The target, a protein tyrosine phosphatase from Burkholderiaceae: MIRNILVVCTGNLYRSPIAEALLQASLPDCEVRSAGLHAALGTLAPAVLKDMFAAQGLSRPHWAPWQIGAADVARADLLLVMEAAQKRELEKRFPAASGKTFLYGASAGGDIEDPHGGSVEMLRNCFEQIRSCVPGWVKRVDALNGARQHD

The starting design, an 85-residue minibinder: SKLRKKLAKAMKEFKETYKRYEKVLEANEKQVKKEAKKSGKKGGKKSAKGAKKSKPVQALEAKLSKIAKVIHSLMRLVFMLEDSQ

The predicted pose of the binder on its target:
């Protein structure tokens, strides 16, 4: 039932790439992608983030920021946003987002703060905050798919 | 479970309805652009005719909204049950 997961933040530089990679590693039967509401098109992937990925054994095939479009939203079975304001903007822009958009960090106190323009420590804390939400999302996706409840 | 079956049915209905909505919405936008072009008001009055929706567009938007509320409630219920375990 849930196969296509789309993680959304503003620029698609930090928060949604981190969540994409971590969720994809933990949900091998899903296709996890990420996009930006206002993607930083043409921006190179931050070197410090690439270094953090390498230290964790994580990689992404494509680092280029992706601007979210109606087709991306319609294809997604589940949308995860980093901020409550992003949920409102996404659902206003794209009717297909309604009903399947949830706040990624709801179990961790709400919004995941944008680390852009902050210190390496702020980025590291953002990375760990996003990682801390992964087990809960894996359980929720498995529950939606029935992988553990009825077989 | 019964919840997952209801959710799967609602998600399928949303996708099918959304495909119809896309076709009807595109046809409506083409018709509005044709009417605006005949009146000679290029780009000047986007809120007047370009914002008006035909009855088929309105009906499909209402249907999508109803299905979306069902999907959201069912997913929230599944999440709440899982989070409580």
């Amino acid at each position: 039932m849930i196969r296509n997961i789309l993680v959304v933040c503003t620029g698609n530089l930090y928060r949604s790439p981190i969540a994409e990679a971590l969720l994809q590693a933990s949900l091998p039967d899903c296709e996890v992608r990420s996009a930006g509401l206002h993607a930083a098109l043409g921006t190179l992937a931050p070197a410090v983030l690439k270094d953090m990925f390498a230290a964790q054994g994580l990689s992404r095939p494509h680092w280029a920021p992706w601007q979210i479009g109606a087709a991306d939203v319609a294809r997604a079975d589940l949308l995860l946003v980093m901020e409550a304001a992003q949920k409102r903007e996404l659902e206003k822009r794209f009717p297909a987002a309604s009903g399947k958009t949830f706040l990624y960090g709801a179990s961790a106190g709400g919004d995941i703060e944008d680390p852009h323009g902050g210190s390496v420590e702020m980025l590291r804390n953002c990375f760990e905050q996003i990682r801390s939400c992964v087990p809960g999302w894996v359980k929720r996706v498995d529950a939606l798919n029935g992988a553990r409840q009825h077989d | 479970s019964k919840l997952r079956k209801k959710l799967a049915k609602a998600m399928k209905e949303f996708k099918e309805t959304y495909k119809r909505y896309e076709k009807v919405l595109e046809a409506n936008e083409k018709q509005v652009k044709k009417e605006a072009k005949k009146s000679g008001k290029k780009g000047g009055k986007k809120s007047a005719k370009g914002a008006k929706k035909s009855k088929p567009v309105q009906a499909l938007e209402a249907k999508l909204s109803k299905i979306a509320k069902v999907i959201h409630s069912l997913m929230r219920l599944v999440f709440m049950l899982e989070d409580s375990q």

The site combined a hydrophobic patch (Phe102, Trp137, Ala143 and Leu144) with the target's N-terminal Met1 and Ile2, its acidic Asp77 and the stretch from Pro95 to Gly99. The binder's first helix ran past target Met1, Asp77 and Ala96, while its second covered the patch. All structures and binding effects here are a model's predictions, presumably sensible but never measured.

## Design 1: position 79

Binder Phe79, in the second helix, was mutated to Trp, and computed binding went up. Both rings lay against target Phe102, Trp137, Arg140 and Leu144, but Trp added a hydrogen bond to the Arg140 backbone. A larger ring with an NH donor probably suited this spot, even though binder Asp83 lost its salt bridge to target Arg140. Binder Arg4 also traded contact with target Leu144 for a hydrogen bond to the Ala143 backbone. Trp79 was carried forward.

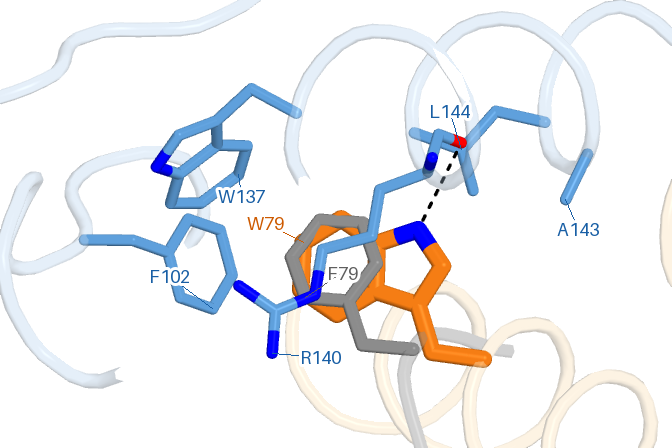
Phe79 to Trp, with the old side chain gray, the new one orange, and target Phe102, Trp137, Arg140, Ala143 and Leu144 blue. These views use one predicted model apiece and draw its polar contacts as dashes; the text goes by what most predictions agree on, which may be fewer bonds.

## Design 2: positions 4, 14, 68 and 82

Arg4 to Tyr, Phe14 to Ile, Ala68 to Met and Glu82 to Ala together had a strongly negative predicted effect. Tyr4 lacked the hydrogen bond to target Ala143, Ile14 lost hold of target Ala96, and Ala82 only grazed the surface. Met68 met target Pro95 and Ala96 in place of Ser98. Any of these changes could have contributed.

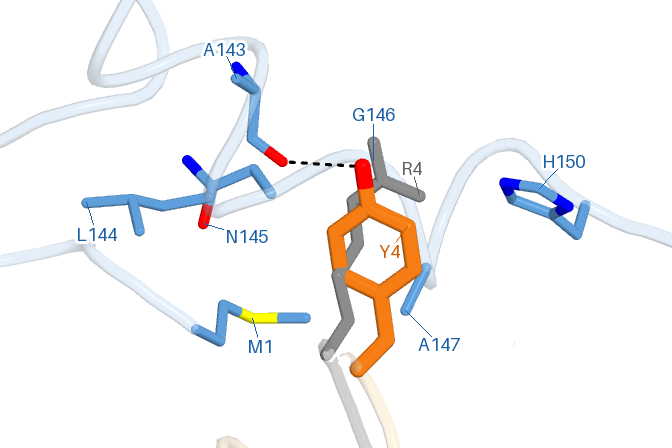
Arg4 to Tyr near target Ala143, Leu144, Gly146 and Ala147.

## Design 3: positions 4, 14, 78 and 79

With Arg4 to Glu, Phe14 to Ile, Val78 to Leu and Trp79 to Phe, computed binding went down. The hydrogen bonds to the target backbone at Arg140 and Ala143 disappeared, Ile14 again missed target Ala96, and binder Leu78 reached target Leu144 but not Ala143. Binder Asp83 recovered its salt bridge, which was apparently too little to compensate.

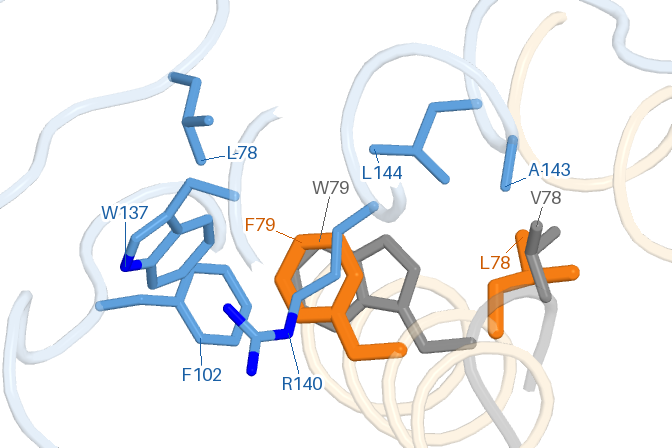
Trp79 to Phe and Val78 to Leu beside target Phe102, Trp137, Arg140, Ala143 and Leu144.

## Design 4: position 4

Arg4 to Glu was tried alone, and the predicted effect was negative. Glu4 rested on target Gly146 and Ala147 without bonding to the Ala143 backbone. A carboxylate cannot donate a hydrogen bond to a carbonyl, which may explain the cost.

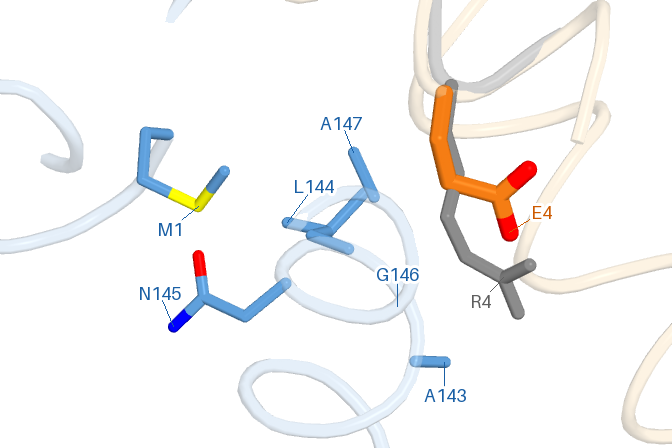
Arg4 to Glu near target Ala143, Gly146 and Ala147.

## Design 5: positions 7, 18, 71 and 79

Leu7 to Arg, Tyr18 to Phe, Ile71 to Val and Trp79 to Tyr sent computed binding sharply down. The binder could not be placed reliably, so its new contacts were unknown. Leu7 had lain against target Met1 and Trp79 in the hydrophobic patch, making a charge at the former and a smaller ring at the latter plausible causes.

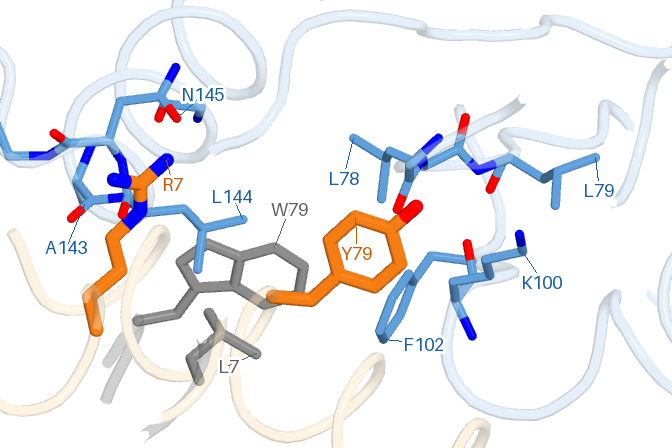
Trp79 to Tyr and Leu7 to Arg, laid onto the earlier design's pose, near target Asp77, Phe102 and Leu144.

## Design 6: positions 4, 8, 14 and 75

This design combined Arg4 to Gln, Ala8 to Met, Phe14 to Met and Met75 to Leu. The predicted effect was strongly negative. Yet Gln4 kept the bond to target Ala143, Met14 stayed on target Ala96, Leu75 stayed on target Phe102 and Leu144, and Met8 made fuller contact with target Met1. Binder Met11 lost touch with target Asp77, but the contacts did not explain so large a drop.

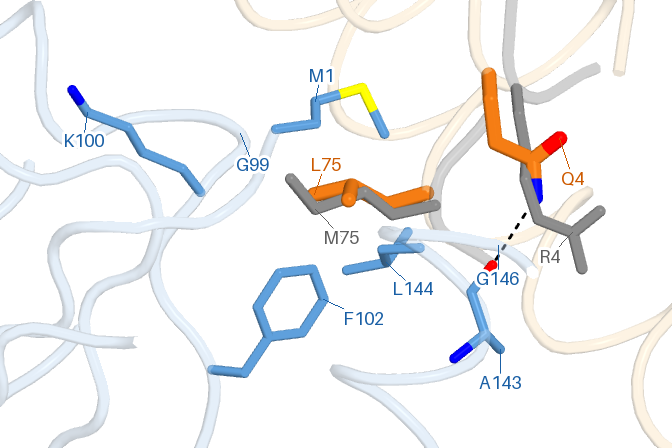
Arg4 to Gln and Met75 to Leu with target Met1, Phe102, Ala143 and Leu144.

## Design 7: positions 14, 15, 65 and 80

Phe14 to Trp, Lys15 to Arg, Ser65 to Arg and Met80 to Lys left computed binding about level. Trp14 still covered target Ala96, while Arg15 only brushed target Asp77, where Lys had formed a salt bridge. Binder positions 65 and 80 made no lasting contact before or after. The mutations may have been harmless or may have offset one another, and they were not kept.

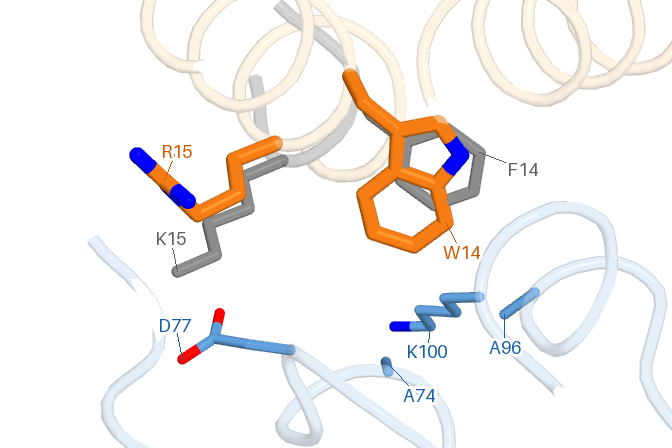
Phe14 to Trp and Lys15 to Arg near target Ala74, Asp77, Ala96 and Lys100.

## Design 8: positions 7, 8, 68 and 82

After Leu7 to Gly, Ala8 to Asn, Ala68 to Glu and Glu82 to Asp, computed binding went far down. No trustworthy arrangement of the complex emerged. Gly7 removed the side chain that had met target Met1, and Glu68 put a charge where Ala had sat against target Ser98. Gly, Asn and Asp also favor helices less than the residues they replaced, so the fold may have suffered.

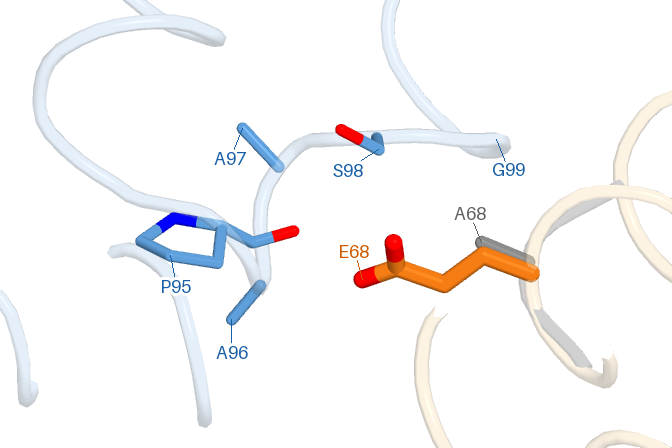
Ala68 to Glu, laid onto the earlier design's pose, beside target Pro95 through Gly99.

## Design 9: positions 4, 14, 18 and 81

For Arg4 to Gln, Phe14 to Ala, Tyr18 to Phe and Leu81 to Ala, the predicted effect was negative. Gln4 preserved the bond to target Ala143, and binder position 81 remained off the interface. Ala14 fell short of target Ala96, and Phe18 also left it, lying on target Ala70 and Ala74. Uncovering Ala96 may have outweighed gains elsewhere, including a backbone hydrogen bond between binder His72 and target Gly99.

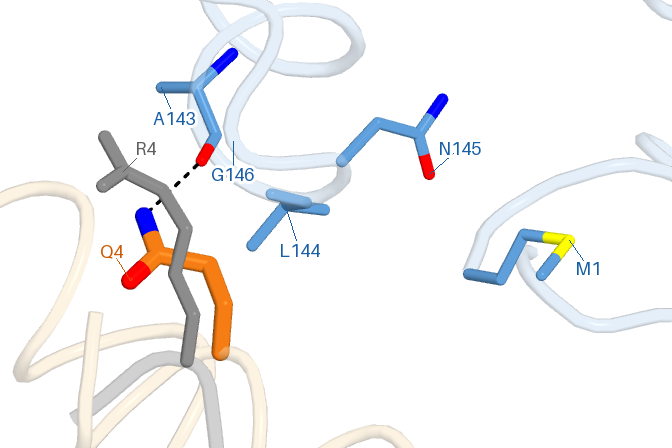
Arg4 to Gln near target Met1, Ala143 and Gly146.

## Design 10: positions 7, 68, 79 and 83

Leu7 to Pro, Ala68 to Phe, Trp79 to Ile and Asp83 to Pro had a large negative predicted effect. The binder's placement was too uncertain to read contacts from. Proline tends to break helices, and Ile lacks the ring and NH that Trp79 had offered the patch, so several causes were possible.

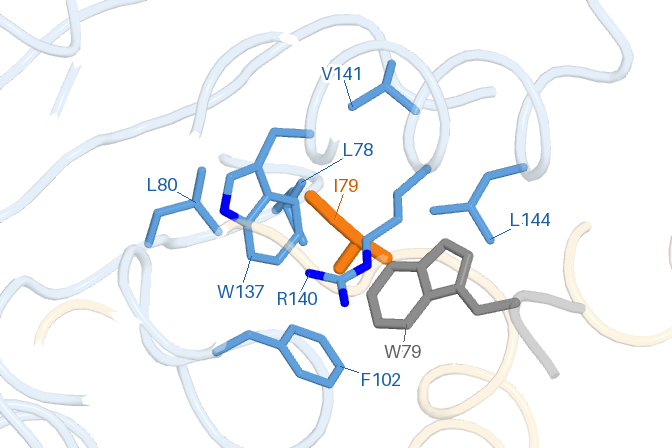
Trp79 to Ile, laid onto the earlier design's pose, among target Phe102, Trp137, Arg140 and Leu144.

## Design 11: position 4

On its own, Arg4 to Gln had an essentially neutral predicted effect. Gln4 leaned on target Met1 instead of Gly146 and kept the hydrogen bond to the Ala143 backbone. Set beside Glu in design 4, this suggested that donating a hydrogen bond mattered more than positive charge. Design 1 remained the best design so far.

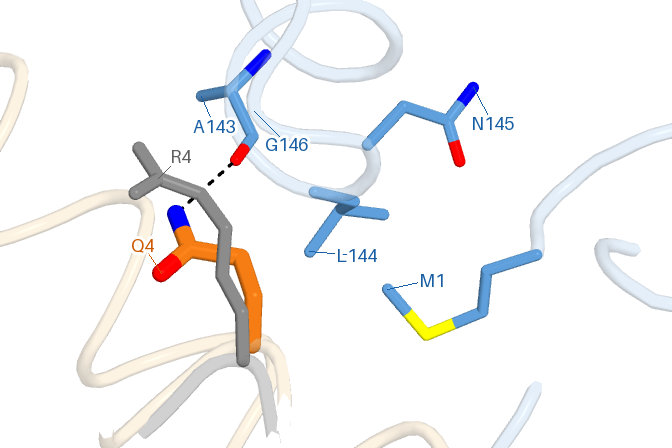
Arg4 to Gln beside target Met1, Ala143, Leu144 and Gly146.

## Design 12: position 11

Computed binding for Met11 to Gln went down. Met11 had nestled against target Met1, Ile2 and Asp77, whereas Gln11 made a hydrogen bond to the Met1 backbone in place of that packing. Binder Tyr18 also lost target Ala96. The polar bond seemed a poor exchange for a flexible hydrophobic side chain.

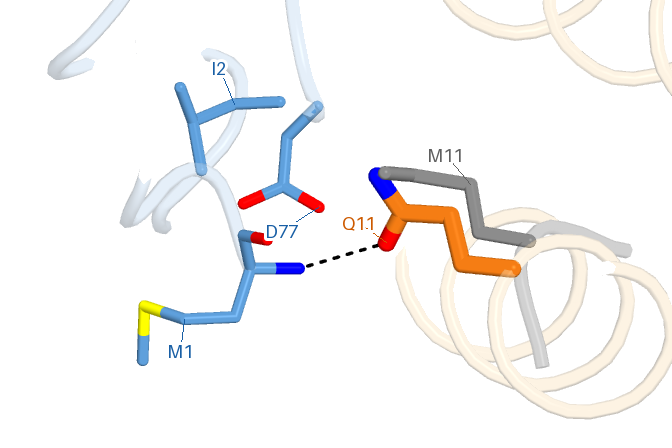
Met11 to Gln with target Met1, Ile2 and Asp77.

## Design 13: position 78

Val78 to Ile left computed binding roughly unchanged. Both side chains sat on target Ala143 and Leu144, so there appeared to be room for the extra carbon. Binder Arg4 and Leu7 gained contact with target Leu144 without evident benefit, and Val78 stayed.

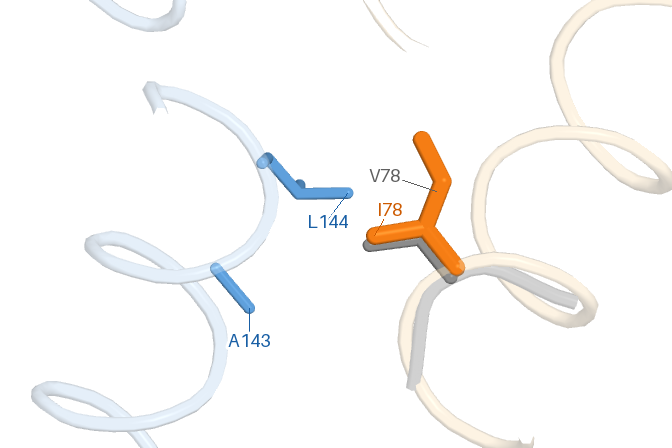
Val78 to Ile beside target Ala143 and Leu144.

## Design 14: position 15

Mutating Lys15 to Ser had a negative predicted effect. The salt bridge with target Asp77 vanished, and the short, uncharged Ser found no stable partner. The charge pair probably helped, and Arg may have been tolerated in design 7 because it kept a positive charge nearby.

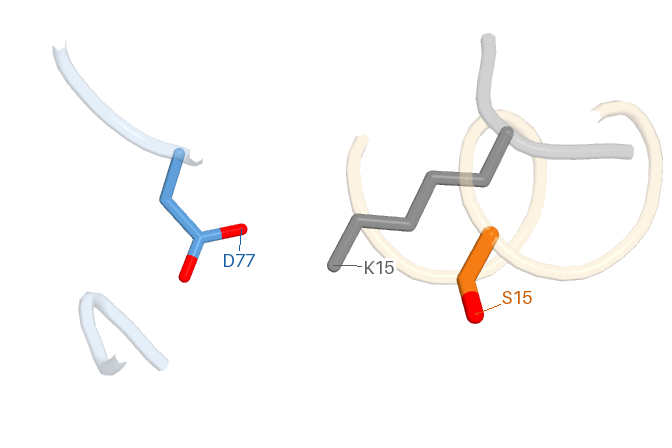
Lys15 to Ser near target Asp77.

## Design 15: position 83

Asp83 to Tyr brought computed binding down. Asp83 had only skimmed target Lys139, while Tyr83 lay along Lys139 and Arg140 and hydrogen-bonded to the latter. These added contacts did not account for the result. The cost may have come from removing a negative charge near basic target residues, or from binder Glu82 losing target Ala143.

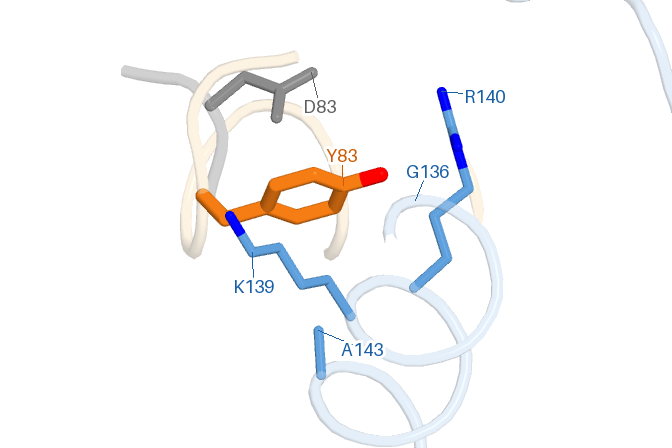
Asp83 to Tyr near target Gly136, Lys139, Arg140 and Ala143.

## Design 16: position 7

With Leu7 to Lys alone, computed binding went steeply down. Leu7 had rested on target Met1, and Lys7 met target Leu144 instead. A charge probably fitted badly among these hydrophobic side chains. Designs 5, 8 and 10 had also replaced Leu7 and fallen heavily, though each carried other mutations.

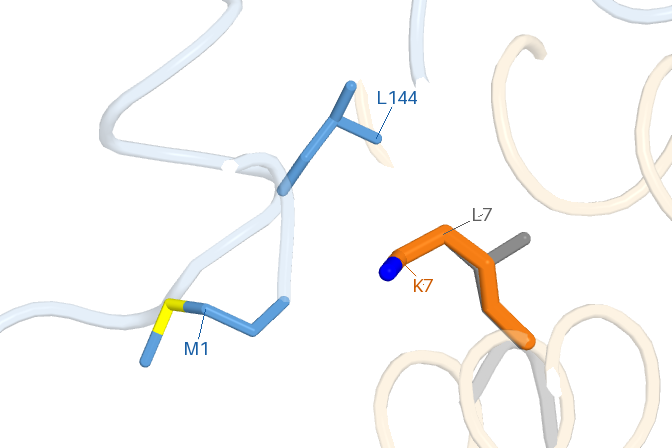
Leu7 to Lys with target Met1 and Leu144.

## Design 17: positions 4, 65, 68 and 69

Arg4 to Gln, Ser65 to Arg, Ala68 to Gly and Lys69 to Ala were made together, and the predicted effect was positive. Gln4 touched target Met1 and kept the Ala143 bond. Arg65 came just within reach of target Ser98, Gly68 touched that residue more lightly than Ala had, and position 69 still had no regular partner.

Elsewhere, binder Tyr21 and Glu61 now met target Pro95, and binder Leu7 reached target Leu144. Removing the methyl group at position 68 may have let the helices settle closer, but no design isolated this. Gln4 had been neutral alone, and Arg65 had been part of a neutral combination. All four mutations were carried forward in the new best design so far.

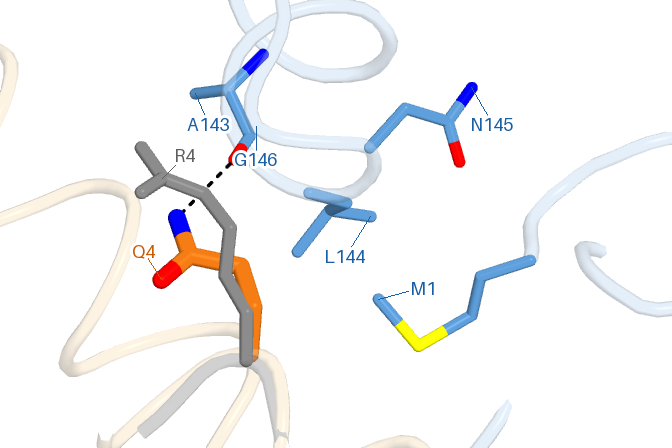
Arg4 to Gln with target Met1, Ala143 and Leu144.

## Design 18: position 18

Tyr18 to Phe was added to design 17, and computed binding went down. Both rings lay on target Ala74 and Ala96, so the contacts left the difference unexplained. The hydroxyl seemed useful, and its absence may also have hurt designs 5 and 9.

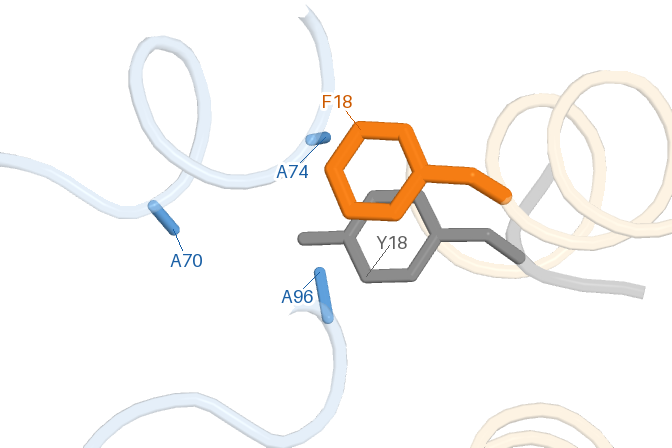
Tyr18 to Phe near target Ala70, Ala74 and Ala96.

## The final design and what the target favored

Design 17 was the best overall: SKLQKKLAKAMKEFKETYKRYEKVLEANEKQVKKEAKKSGKKGGKKSAKGAKKSKPVQALEAKLRKIGAVIHSLMRLVWMLEDSQ

It differed from the start by Arg4 to Gln, Ser65 to Arg, Ala68 to Gly, Lys69 to Ala and Phe79 to Trp. Its computed binding was higher than the starting design's, and its interface was predicted with confidence.

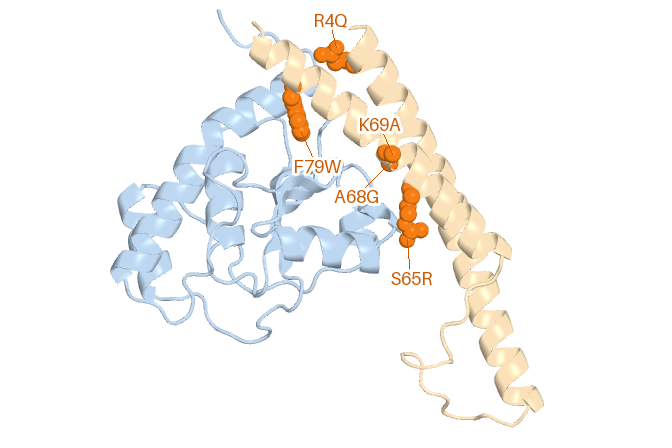
The final complex, with the target pale blue, the binder pale orange and the side chains that differ from the start as orange spheres.

On the binder's second helix, the predictions favored Trp79, a large aromatic that covered the hydrophobic patch and hydrogen-bonded to the target's Arg140 backbone. Binder His72, Met75 and Glu82 packed around it, though none was tested alone, and position 78 accepted Val or Ile. Arg65, Gly68 and Ala69 were favored only as a group with Gln4. Every design with a large residue at position 68 fared badly, always alongside other mutations.

On the first helix, the predictions favored hydrophobic Leu7 and Met11 against the target's N-terminus, a hydrogen bond donor such as Arg or Gln at position 4, and a positive charge at position 15 facing target Asp77. Over target Ala96 they favored Tyr18 and, less certainly, an aromatic ring at position 14.

They disfavored a charge at binder position 7 most clearly, and also Glu4, Gln11, Ser15, Phe18 and Tyr83. An extra contact or hydrogen bond did not by itself raise predicted binding, particularly when existing packing was given up for it.